# Side-chain replacements in a nanobody against a GNAT acetyltransferase

The target was an acetyltransferase (GNAT) domain-containing protein from Pseudomonadota, possibly represented here by a single domain.

Target sequence: MPDLHIVSMADAPRVAEAVAALLQELDPTGHRTATTLFPVVTETLSLQSVTGILATDEKGTAGLVMLNDCAAIYAGGRFGEITELWIRPDLRSQGLASRMLHKVREIGATRGWHRIEVGAPNRATWARTLAFYQREGFAEVGPRLRCLL

Starting nanobody, numbered sequentially along the chain: QVQLVESGGGPVEAGGSLRLSCAASGRTSSIYVMAWFRQAPGKEREFLSVLDLSSGETSIADSVKGRFTMSRDPAKITVYLQMNGLKPEDTAVYYCAAVSLPRSYYSGLRRSEIDWGQGTQVTVSS

All structures and effects on binding were predicted by computer rather than measured.

## CDR3 and the target helix around Phe38

The first design replaced the nanobody's Val99, in CDR3, with threonine. Binding-wise, Val99Thr was predicted to be severely impaired relative to the starting nanobody, which served as the reference. Val99 had rested against the target's Phe38, whereas the variant could not be placed on the target with confidence. Threonine has nearly the shape of valine but trades a methyl group for a hydroxyl. That hydroxyl may have been costly to bury beside an aromatic ring with no hydrogen-bonding partner.

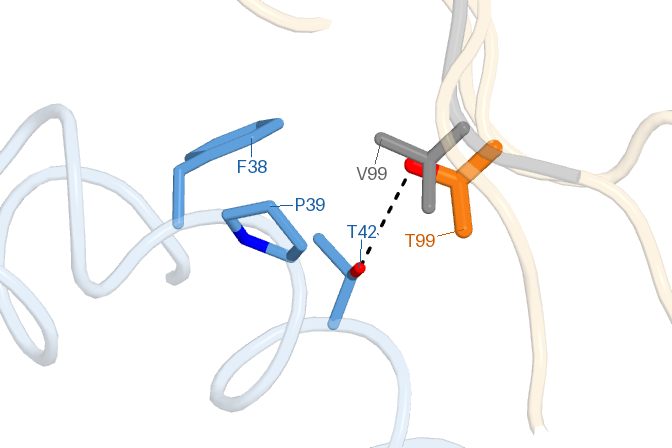
Val99Thr near the target's Phe38, Pro39 and Thr42, with the old side chain in gray, the new one in orange and target residues in blue. Each close-up shows one of several predicted models, with close polar atoms joined by dashes; only those that persist from model to model count as bonds in the text.

Further along CDR3, what happened to predicted binding with Ser112Asp was that it fell sharply. The serine had lain against the target's Glu43 and hydrogen-bonded to it through its own backbone. With aspartate, no reliable model of the complex emerged. A plausible cause was repulsion between the new carboxylate and that of Glu43.

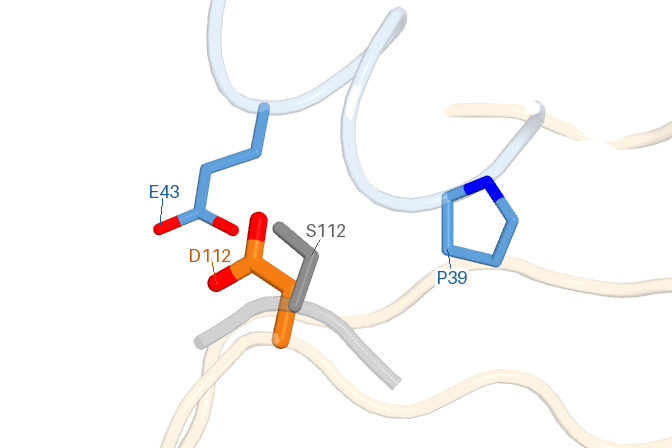
Ser112Asp beside the target's Pro39 and Glu43.

Modelled binding to the target, given Ser112Tyr, dropped steeply. The serine's contact with Glu43 again gave way to an uncertain binding mode. Tyrosine is uncharged, so repulsion could not explain this result, and its ring was more likely too bulky to sit against the helix. The serine stayed in the reference.

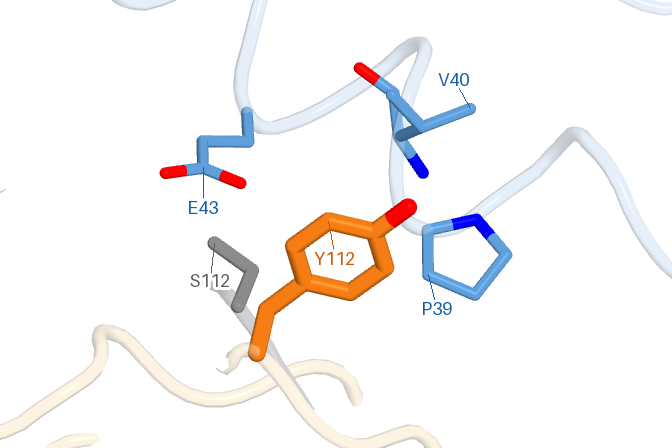
Ser112Tyr with the target's Pro39, Val40 and Glu43.

## CDR2 and the surface around the target's Ala10

In CDR2, Ser59Asn improved predicted binding. Like the serine before it, Asn59 touched the target's Ala10 and hydrogen-bonded to its backbone, so the contacts did not explain the gain. An amide reaches farther than a serine hydroxyl and may have formed that bond with better geometry. This design became the reference.

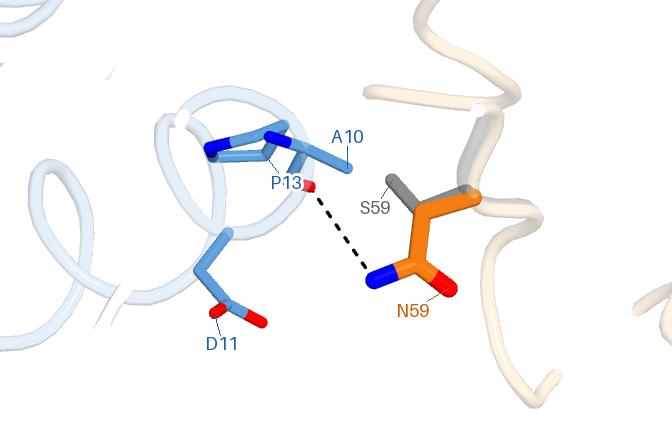
Ser59Asn next to the target's Ala10, Asp11 and Pro13.

Asp52Leu, in the same loop, was expected to impair binding severely. Asp52 had leaned on the target's Met9, which might seem a natural partner for leucine, yet the variant had no dependable position on the target. The old contact did not account for this. Aspartates often stabilize turns by hydrogen-bonding to nearby backbone, and leucine may have removed such support from CDR2.

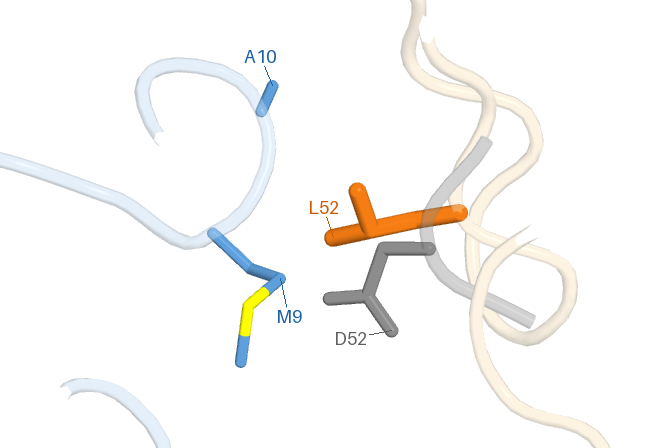
Asp52Leu near the target's Met9 and Ala10.

Predicted affinity for the Glu57Leu/Asn59Ser variant went down. In the reference, the nanobody's Glu57 had hydrogen-bonded to the target's Ser8 and touched Ala10, while Leu57 made no lasting contact. The restored Ser59 still met Ala10 and bonded to its backbone.

Leucine's side chain cannot accept a hydrogen bond from Ser8, which could have contributed. However, this design also undid the favorable Ser59Asn replacement, so the decline could not be assigned to Glu57Leu. The reference kept Glu57 and Asn59.

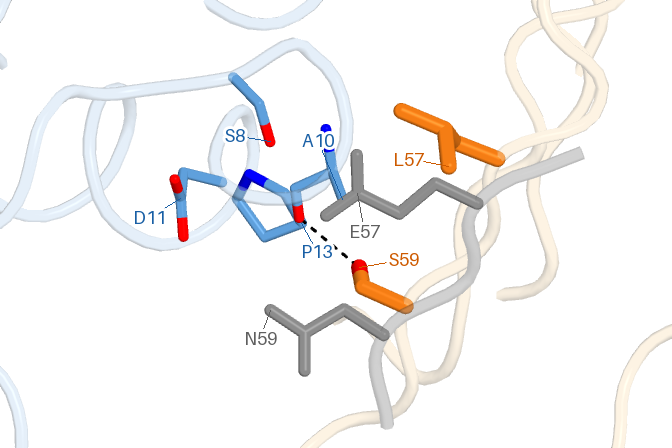
Glu57Leu/Asn59Ser with the target's Ser8, Ala10, Asp11 and Pro13.

Between those two residues lay Thr58. Binding-wise, the Thr58Trp variant was predicted to be about unchanged. Both threonine and tryptophan only grazed the target's Ala10, so the large ring added little to the interface. The neighboring Asn59 lost its hydrogen bond to the Ala10 backbone, apparently at little net cost. The replacement was not kept.

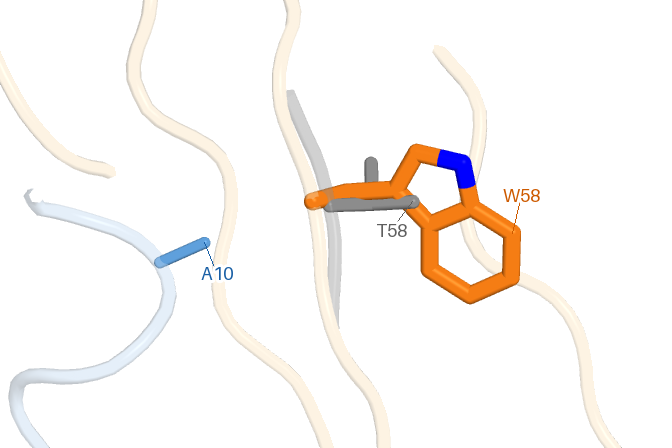
Thr58Trp and the target's Ala10.

What happened to computed binding with Thr58Leu was that it went down. Leu58 had only the same glancing contact with Ala10, which left the result unexplained. Since the larger, also hydrophobic tryptophan had been tolerated, neither bulk nor loss of the threonine hydroxyl was a sufficient reason. Thr58 remained.

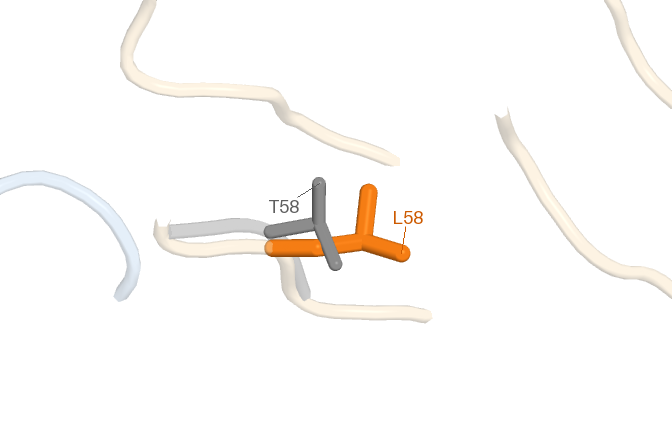
Thr58Leu, with no target residue near enough to be drawn.

## CDR3 side chains and the turn of CDR2

Back in CDR3, predicted binding of the nanobody, given Val99Tyr, dropped drastically. In the reference, Val99 fitted against the target's Phe38 and Pro39, but the tyrosine variant yielded no trustworthy complex. An aromatic ring can pair well with phenylalanine only if there is room, and here there probably was not. Together with Val99Thr, this suggested a site that needed both small size and nonpolar character.

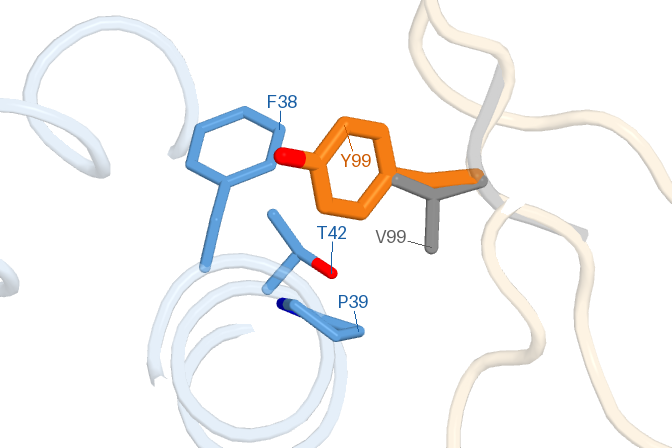
Val99Tyr, with the variant overlaid on the earlier design's pose, near the target's Phe38, Pro39 and Thr42.

The paired CDR3 replacements Pro102Leu/Ser112Val strengthened predicted binding. Neither proline nor leucine at position 102 touched the target consistently. At position 112, valine lost the backbone hydrogen bond that serine had made to the target's Glu43, but it stayed against that residue and also reached Pro39.

A compact, uncharged side chain could cover the proline ring and the hydrocarbon part of the glutamate without the charge of aspartate or the bulk of tyrosine. Removing Pro102 might equally have altered the loop's shape, however, and neither replacement was tried alone. Both entered the new reference.

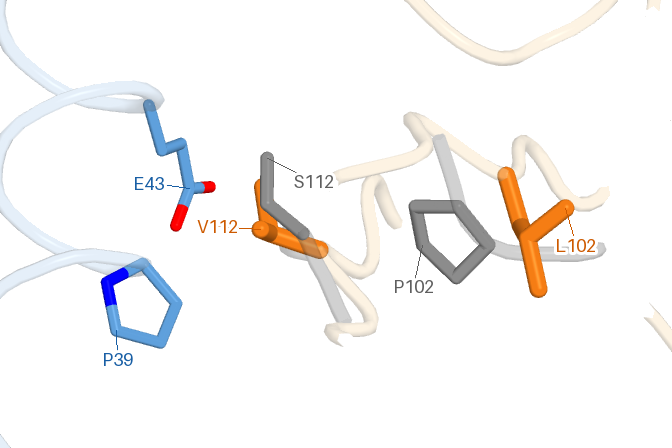
Pro102Leu/Ser112Val with the target's Pro39 and Glu43.

In the CDR2 turn, Gly56Asp was expected to make little difference to binding. Neither the glycine nor the aspartate made a persistent contact with the target. The added charge presumably faced solvent, where it had little to gain or disturb, and the reference was left as it was.

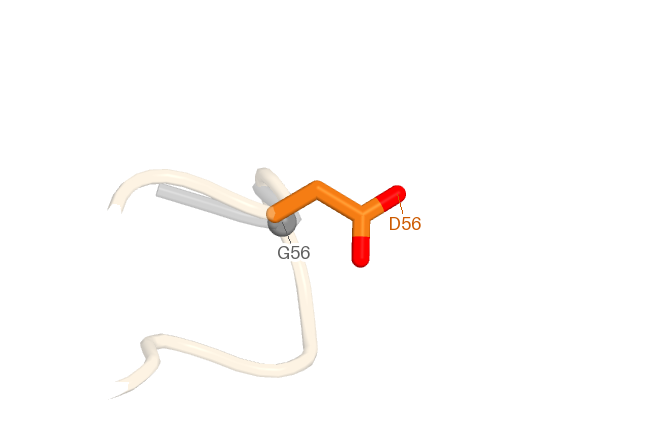
Gly56Asp, with no target residue within drawing range.

Predicted affinity for the Ile114Gly variant, altered near the end of CDR3, fell a long way. Ile114 had covered the target's Pro39, and without its side chain the nanobody could no longer be positioned reliably. Glycine removes nonpolar surface and also makes the backbone more flexible. Either effect could have undermined the fit against this helix, and the isoleucine was retained.

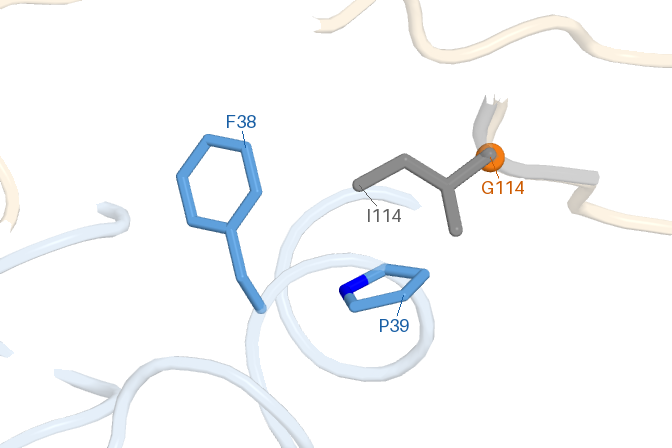
Ile114Gly, with the variant overlaid on the earlier design's pose, near the target's Phe38 and Pro39.

## CDR1 and the rim of the interface

Binding-wise, the CDR1 variant Tyr32Asn/Val33Thr was modelled as greatly impaired. The nanobody's Tyr32 had lain against the target's Met9 and Thr42, hydrogen-bonding to Thr42 and to the backbone of Glu43. Val33 had nestled among Met9, Phe38 and Thr42. With both replaced, the predicted arrangement of the two proteins became uncertain.

Asparagine shortened one side chain, and threonine put a hydroxyl into a largely nonpolar cluster. Either could have spoiled the packing, and this design could not separate their effects. It was set aside.

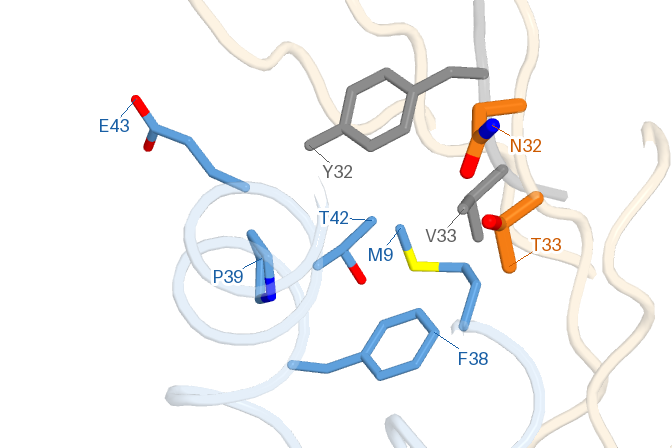
Tyr32Asn/Val33Thr among the target's Met9, Phe38, Pro39, Thr42 and Glu43.

What happened to predicted binding with Tyr32Arg was that it went up. Arg32 preserved the contacts with the target's Met9 and Thr42 but not the tyrosine's hydrogen bonds. Elsewhere, the nanobody's Asn59 gained a hydrogen bond to Asp11, Val99 reached Thr42, and Leu101 came to rest on Glu43, while Val50 lost touch with Phe38.

Arginine's long hydrocarbon stem can supply packing that a short asparagine cannot, and the scattered changes suggested that the whole nanobody had settled a little differently. Its positive charge may also have suited the nearby Glu43, although no salt bridge was seen. The tyrosine's hydrogen bonds appeared dispensable, which shifted suspicion in the previous design toward lost packing. This variant became the reference.

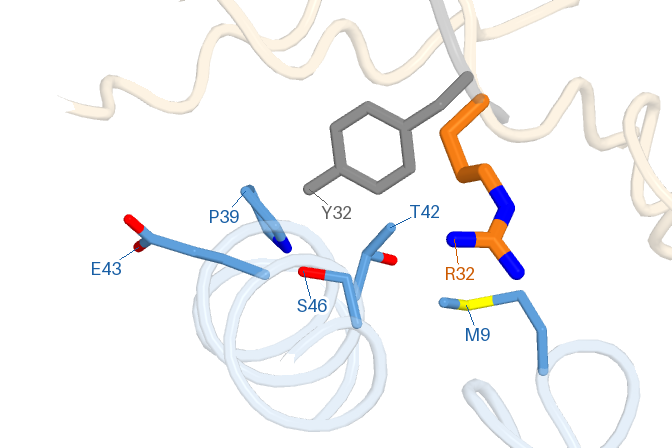
Tyr32Arg with the target's Met9, Pro39, Thr42, Glu43 and Ser46.

Computed binding to the target, given Tyr106Ser in CDR3, stayed about level. Position 106 had no stable contact with the target as either residue, which probably explained why a whole ring could be removed. The nanobody's Arg110 lost a hydrogen bond to the target's Ser46, suggesting that this bond at the rim contributed little. The replacement was not adopted.

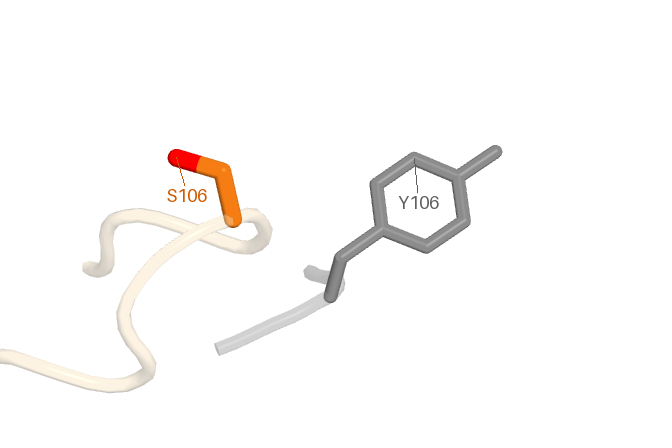
Tyr106Ser, with the old binder overlaid on the new pose and no target residue close enough to show.

Gly56Asp, now made in the reference carrying Arg32, had no appreciable effect on predicted binding. As before, neither residue at this CDR2 position engaged the target steadily. The shifts that accompanied Tyr32Arg had apparently given the aspartate no partner, and the glycine stayed.

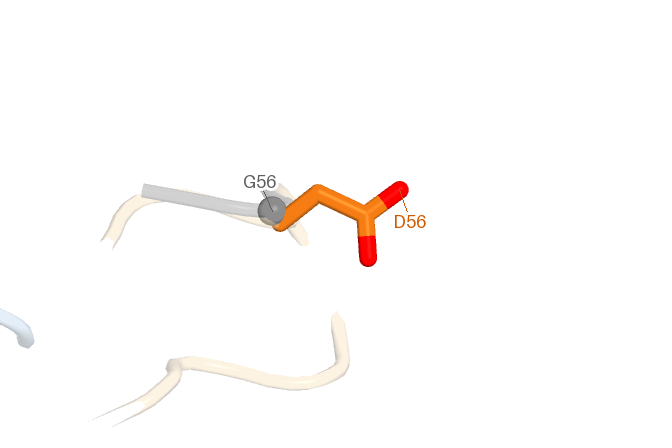
Gly56Asp in the Arg32 background, with no target residue near enough to appear.

## The two target patches together

The best design overall was Tyr32Arg/Ser59Asn/Pro102Leu/Ser112Val. It was predicted to bind far better than the starting nanobody, and its interface was modelled with confidence.

Final sequence: QVQLVESGGGPVEAGGSLRLSCAASGRTSSIRVMAWFRQAPGKEREFLSVLDLSSGETNIADSVKGRFTMSRDPAKITVYLQMNGLKPEDTAVYYCAAVSLLRSYYSGLRRVEIDWGQGTQVTVSS

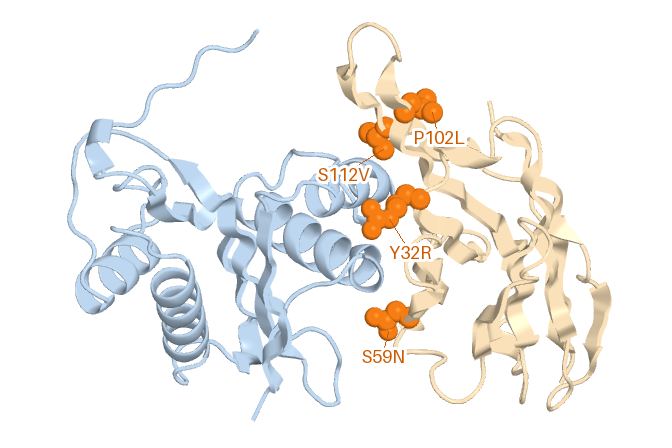
The whole final complex, with the target in pale blue, the nanobody in pale orange and the side chains that differ from the start as orange spheres.

Along the target helix from Thr35 to Ser46, the predictions favored closely fitted nonpolar side chains. The nanobody's Val33, Ala35, Phe37 and Val99 surrounded Phe38, while Val99, Val112 and Ile114 covered Pro39, and Trp116 met Thr35. Position 99 did best as a small hydrophobic residue, and position 114 needed its side chain. Position 112 suited a compact, uncharged residue, though valine was tested only alongside Leu102. At position 32, arginine was preferred, with its long side chain spanning the target's Met9 and Thr42.

From the target's Ser8 to Arg14, the predictions favored polar groups around a small nonpolar patch. The nanobody's Phe47 and Val50 lay on Pro13, Asp52 met Met9, and Glu57 hydrogen-bonded to Ser8. Asn59, preferred over serine, bonded to Asp11 and the Ala10 backbone. The framework's Asp62 formed a salt bridge with Arg14, although the nearby Lys65 brought a like charge close to that arginine, a possible liability that went untested.

The predictions argued against a polar or bulky residue at nanobody position 99, an acid or a large ring at 112, glycine at 114, leucine at 52 or 58, and short polar residues at 32 and 33 together. The replacements tried at 56 and 106, away from the target, offered no predicted gain.